# Nanobody mutations against a Flavobacterium lipocalin-like domain-containing protein

Target, a lipocalin-like domain-containing protein from Flavobacterium: MKKTLLLLLFFAAQNNFCNAQQSIKKGEIEVTEKNVSKKWVLEDIINPEKTKEEIAELKDMLSYVWLKFNEDKTYSKDFIIVIDGTWTLDKDKKTINTTDKKGKDTWTIHSLTKDRITLSLNDSKQKVVLKAG

Starting nanobody binder, numbered sequentially along the chain: QVQLQESGGGLVQPGGSLRLSCAASGDIFGILTMGWYRQAPGHQRELVAVKGSGGRTEYTESVKGRFTISRDNARKMVYLQMNSLKPEDTAVYYCNAKVILPGGDIFDPDEYWGQGTQVTVSS

All structures and outcomes here were computed rather than measured, and real binding may differ.

## CDR1 and CDR3

Round 1 tested F29→H in the binder's CDR1. The starting design, the first incumbent, had no reliable placement on the target, so F29 had no known partners. On this prediction, the mutation made binding no different. The more polar ring left the placement uncertain, and the incumbent stayed.

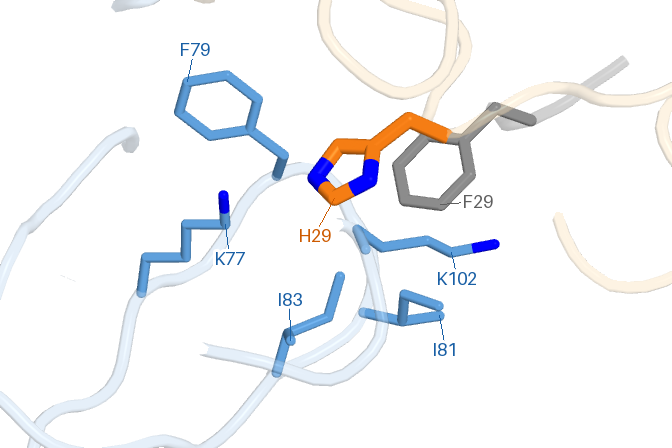
Binder F29→H with target K77, F79, I81, I83 and K102, showing the old side chain in gray, the new one in orange and target residues in blue. Only one of the repeated predictions is pictured each time, with dashes for its possible hydrogen bonds; the text follows the consensus of the predictions, so the two can differ.

Round 2 made T33→D, putting a negative charge in place of a small CDR1 side chain with no assignable contacts. The variant was predicted to bind worse and was dropped. It too lacked a dependable pose, so no contact explained the loss.

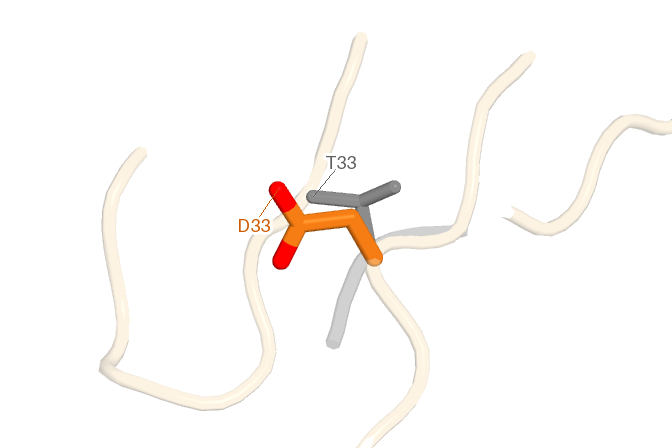
Binder T33→D, with the old binder laid onto the new pose and no target residue near enough to draw.

Round 3 moved to CDR3 with I100→Q, at another position whose partners were unknown. The mutation was predicted to weaken binding and was discarded. Glutamine gave up hydrophobic surface, a possible cost that the unsettled complex could not confirm.

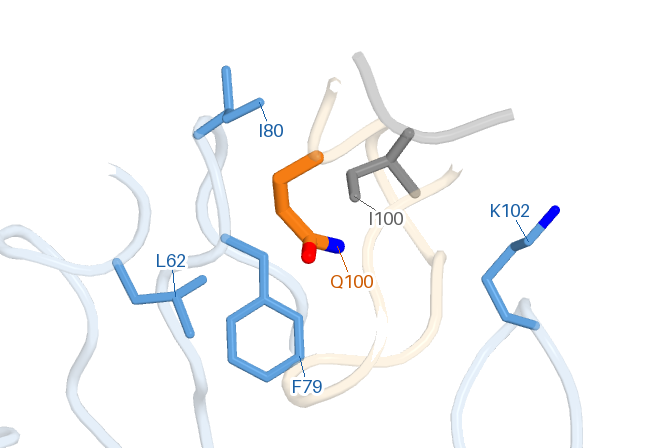
Binder I100→Q with target L62, F79, I80 and K102.

Round 4 combined T33→D/I100→Q, again without known contacts for either original residue. Compared with the incumbent, the pair produced looser predicted binding. The pose remained unresolved, and neither polar substitution appeared to compensate for the other.

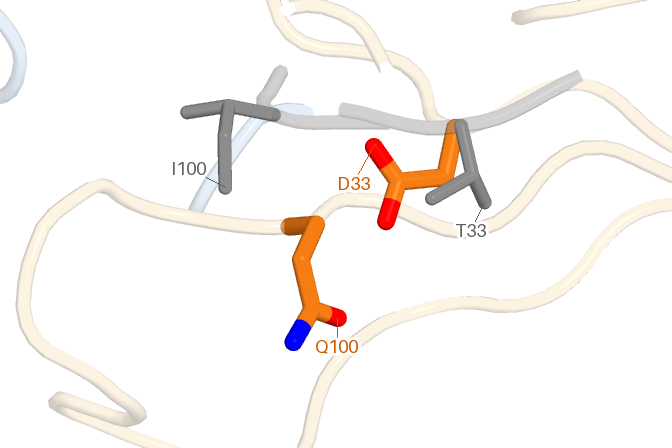
Binder T33→D/I100→Q, with the old binder laid onto the new pose and no target residue within drawing range.

Round 5 tried G30→A/I100→Q, in CDR1 and CDR3, where the old residues had no established partners. The model suggested that the pair hindered recognition of the target, and it offered no trustworthy pose. Alanine restricts a backbone more than glycine does, but I100→Q alone could have accounted for the decline.

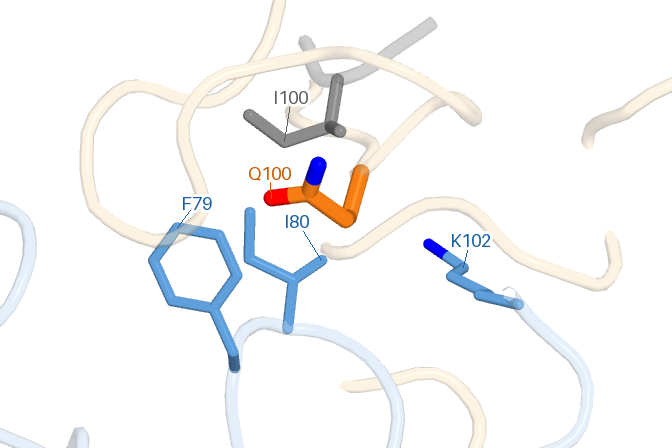
The I100→Q site of binder variant G30→A/I100→Q, with target F79, I80 and K102.

## CDR2 and CDR3

Round 6 introduced G54→D/F107→R, placing charges at a CDR2 glycine and a CDR3 aromatic residue, neither with defined contacts. Interaction with the target was predicted to be disfavoured. The binder still had no secure placement, and the cost could not be divided between the mutations.

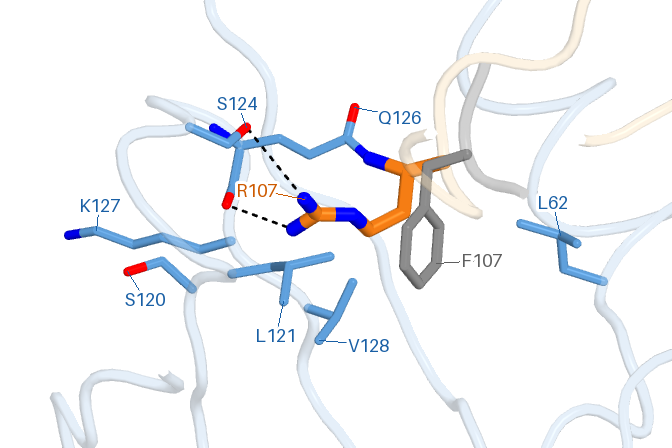
Binder F107→R, from G54→D/F107→R, with target L62, L121, S124, Q126 and V128.

Round 7 made P109→V in CDR3 of the still unplaced starting binder. On this prediction, binding became weaker, and the incumbent stayed. Losing the proline ring may have loosened the loop, although there were no reliable contacts to support that idea.

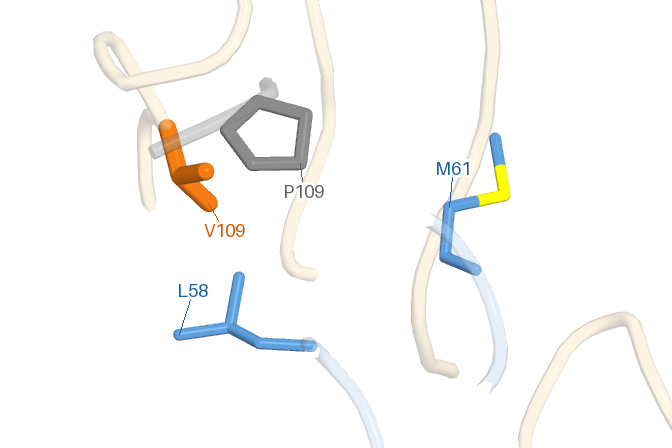
Binder P109→V with target L58 and M61.

Round 8 tested S53→N/P102→S, in CDR2 and CDR3, with no known partners for either old residue. The variant was predicted to bind better and became the incumbent. A credible pose emerged, with binder N53 resting against Y64 in a target loop and binder S102 making no consistent contact. The amide may have suited the tyrosine ring, or removing proline may have let CDR3 settle differently. Both mutations were carried forward, and neither could be credited alone.

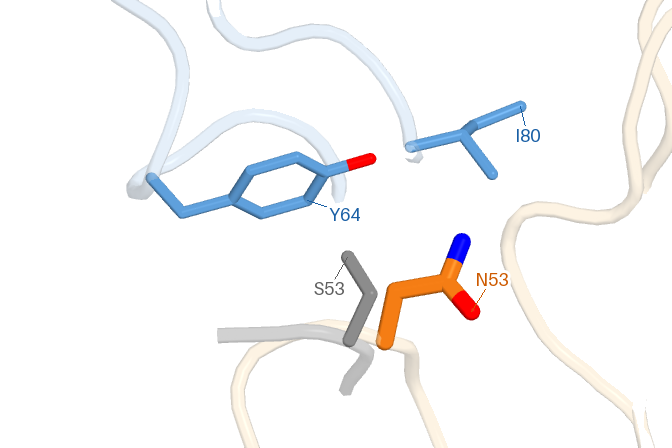
Binder S53→N, from S53→N/P102→S, with target Y64 and I80.

Round 9 applied F29→H/P109→V to the new incumbent. Binder F29 had lain against target F79 and K102, and binder P109 against L58 in the target's helix. The pair was predicted to weaken binding greatly and was rejected. The defined pose disappeared. The single mutations in rounds 1 and 7 made P109→V the likelier cause, perhaps through loss of a rigid nonpolar contact, but those tests had used a different background.

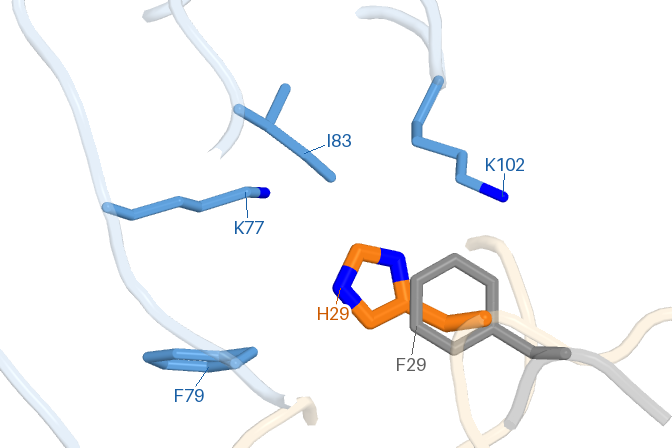
Binder F29→H, from F29→H/P109→V, with target K77, F79, I83 and K102.

Round 10 made R56→W/D108→E. Binder R56, in CDR2, had leaned on target D60 and formed a salt bridge with it, while binder D108, in CDR3, had formed one with target K50. Against the incumbent, the pair produced looser predicted binding and was dropped. The variant could not be placed reliably. Tryptophan could not supply the positive charge, and glutamate kept the negative charge but changed its reach, so either mutation might have been responsible.

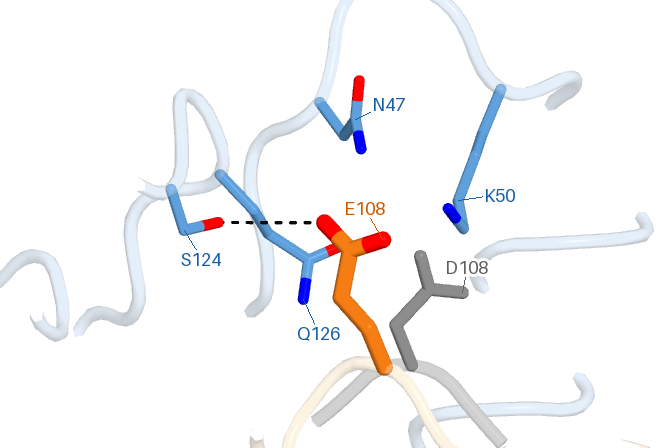
Binder D108→E, from R56→W/D108→E, with target N47, K50, S124 and Q126.

## CDR1 and the target's helix

Round 11 tried I31→Y/T33→A in CDR1. Binder I31 had only grazed target I80, and binder T33 had sat against M61 in the target's helix. The model suggested little effect on recognition, so the incumbent stayed. Binder Y31 still just brushed target I80, binder A33 hardly reached target M61, and binder L32 lost its own contact with that methionine. Position 31 seemed peripheral, though opposing effects of the mutations could have cancelled.

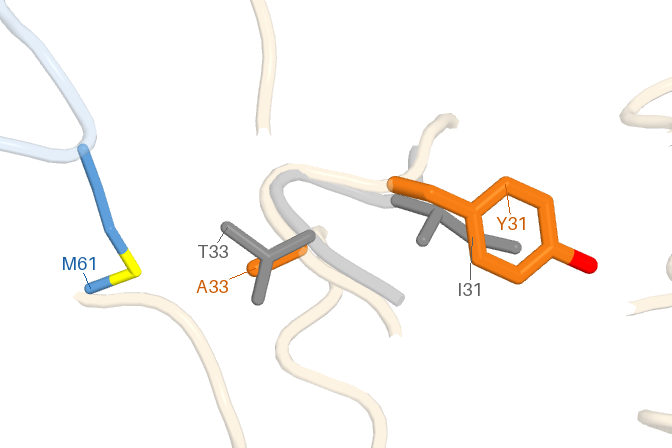
Binder I31→Y/T33→A with target M61.

Round 12 returned to T33→D alone, now with binder T33 seated against target M61. Interaction with the target was predicted to be favoured, and this variant became the incumbent. Binder D33 kept the methionine contact, while binder E58 came close to the like-charged target D60. These contacts did not explain the gain. The same mutation had fared worse in round 2, so its value apparently depended on the S53→N/P102→S background.

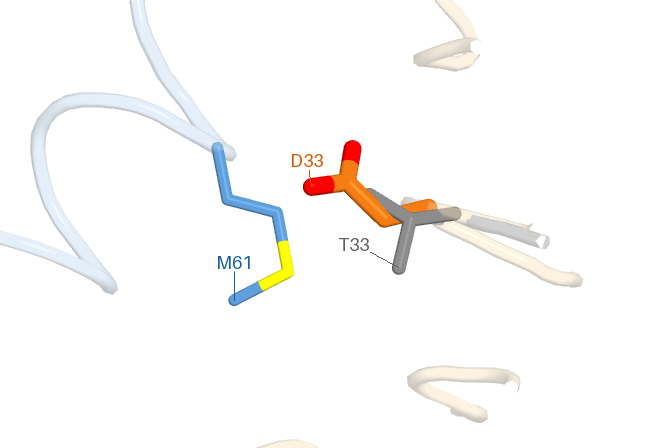
Binder T33→D with target M61.

Round 13 tested F29→H/E58→I. In this incumbent, binder F29 had touched target I80, I83 and K102, and binder E58, in CDR2, had sat near the acidic target D60. On this prediction, the pair made binding stronger, and both mutations were carried forward.

Binder H29 lay against target F79 and K102, and binder I58 had no persistent partner. Elsewhere, binder L32 gained target F79, binder R56 gained target M61 and binder D105 gained target S124, while binder F107 left target F79. Relief of charge repulsion at position 58 was a plausible reason, especially as F29→H had not helped in earlier rounds. However, E58→I was never tested alone.

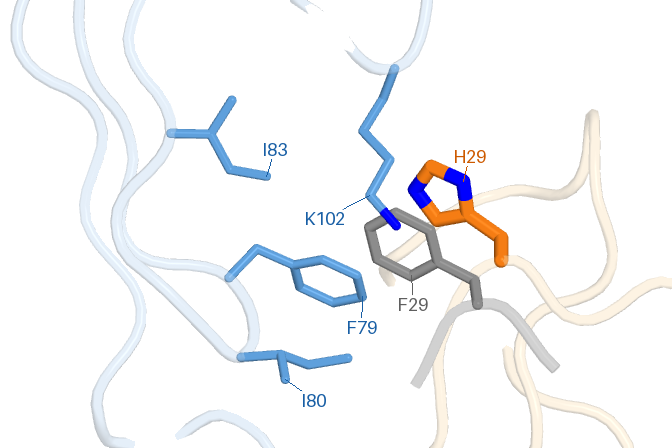
Binder F29→H, from F29→H/E58→I, with target F79, I80, I83 and K102.

## Around target D60, M61 and L62

Round 14 made R56→L. The binder's arginine had rested on target D60 and M61 and formed a salt bridge with D60. The variant was predicted to bind far worse and was discarded. No convincing pose remained. Leucine offered nonpolar surface but neither the reach nor the charge of arginine, so the salt bridge was probably important, a reading that also fitted the tryptophan in round 10.

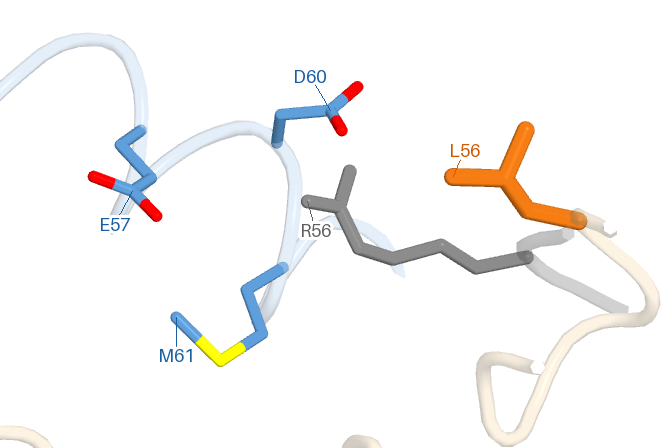
Binder R56→L with target E57, D60 and M61.

Round 15 introduced L32→T/P109→A. Binder L32 had nestled among target M61, L62, F79 and I80, and binder P109 had touched target L58. The pair was predicted to weaken binding sharply, and the incumbent stayed. The binder's placement became uncertain. Both mutations shrank side chains facing hydrophobic target residues, and threonine added a hydroxyl, but their separate costs were unknown.

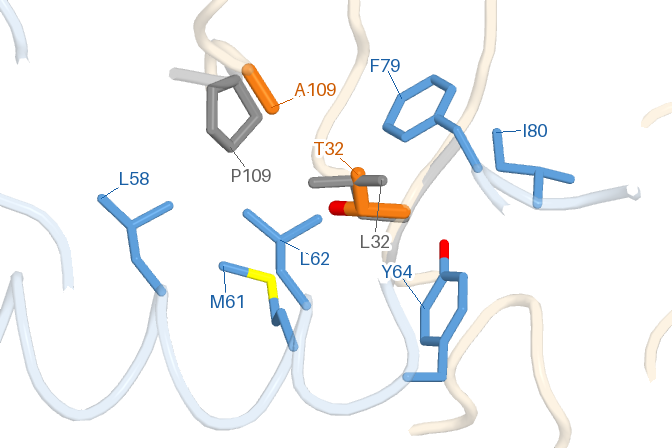
Binder L32→T/P109→A laid onto the earlier design's pose, with target L58, M61, L62, Y64, F79 and I80.

Round 16 made L32→F, enlarging the binder side chain held among target M61, L62, F79 and I80. Compared with the incumbent, it produced much looser predicted binding and was rejected.

Binder F32 kept those partners and added target Y64. Binder F107 gained target F79 but lost L42, binder P109 gained target M61, and binder D105 lost target S124. Binder D33 also moved away from the like-charged target E57. The ring may have been too bulky for the site, shifting CDR3 off its contacts. Touching more of the target had not meant a better predicted fit.

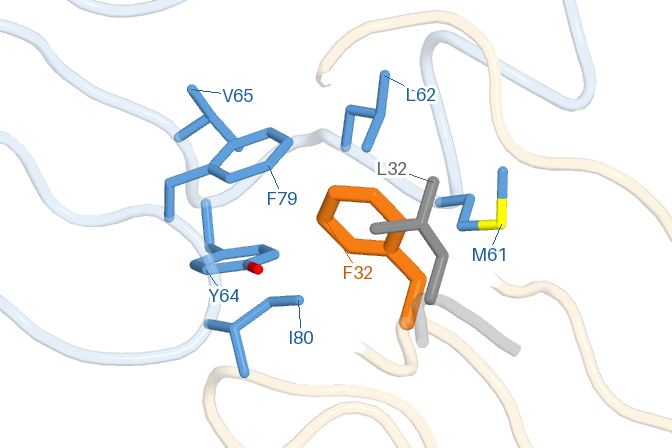
Binder L32→F with target M61, L62, Y64, V65, F79 and I80.

Round 17 combined R56→L/F107→T. Binder R56 had held its salt bridge to target D60 and touched M61. Binder F107 had sat among target L42, L62, V65, W107 and V128, with a backbone hydrogen bond to target Q126. The model suggested that the pair severely hindered recognition, and it was dropped. The pose was no longer dependable. Threonine seemed too small and polar for that hydrophobic pocket, but R56→L had caused a large loss by itself, so the cost of F107→T could not be isolated.

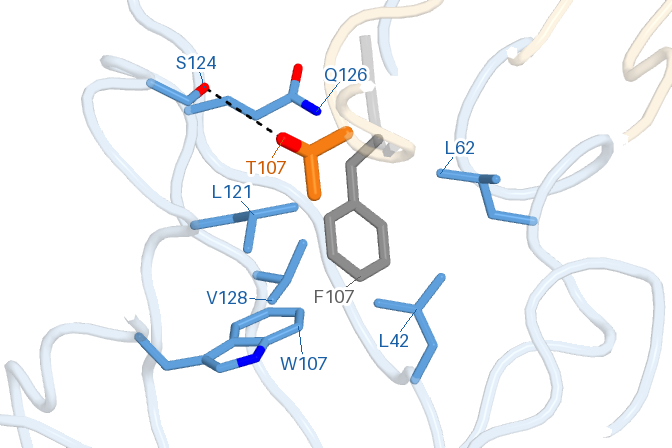
Binder F107→T, from R56→L/F107→T, with target L42, L62, W107, L121, Q126 and V128.

## The interface as a whole

The best design was the incumbent from round 13, carrying F29→H/T33→D/S53→N/E58→I/P102→S. It was predicted to bind far better than the start, with moderate confidence in the modelled interface.

Final binder: QVQLQESGGGLVQPGGSLRLSCAASGDIHGILDMGWYRQAPGHQRELVAVKGNGGRTIYTESVKGRFTISRDNARKMVYLQMNSLKPEDTAVYYCNAKVILSGGDIFDPDEYWGQGTQVTVSS

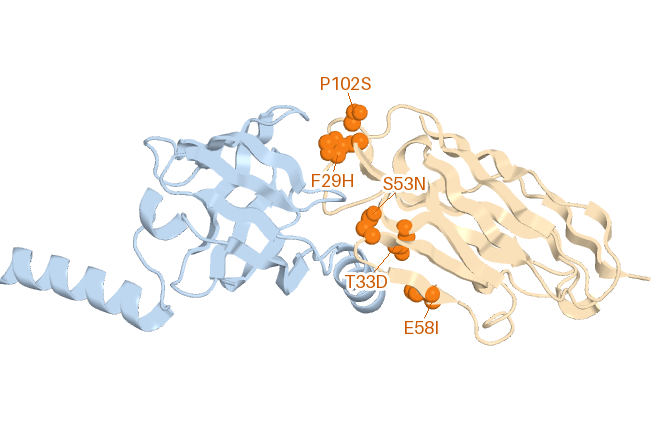
The whole final complex, with the target in pale blue, the binder in pale orange and the side chains that differ from the start as orange spheres.

The predictions favoured a hydrophobic centre with well-matched side chains. Binder position 32 called for a medium aliphatic residue, leucine, among target M61, L62, F79 and I80. In CDR3, binder F107 filled the pocket lined by target L42, L62, V65, W107 and V128, which suggested a need for a large nonpolar ring, although it was never changed alone. Binder I100 and I106 covered target F79, and binder P109 met target L58. Every variant that replaced I100, F107 or P109 fared worse.

Around that centre, the predictions favoured complementary charges. The clearest case was binder R56 opposite target D60. The model also paired binder K98 with target E57 and binder D108 with target K50, and showed a hydrogen bond from binder D105 to target S124. Binder N53 against target Y64, H29 against target F79 and K102, and the uncharged binder I58 each arrived in a favoured pair of mutations. Binder D33 on target M61 helped only in the later background, and ended up near the like-charged target E57.

The predictions argued most directly against an uncharged residue at binder position 56, extra aromatic bulk at 32, glutamine at 100 and loss of the proline at 109. More tentatively, they favoured keeping small polar side chains out of binder positions 32 and 107, and keeping acidic ones away from target D60.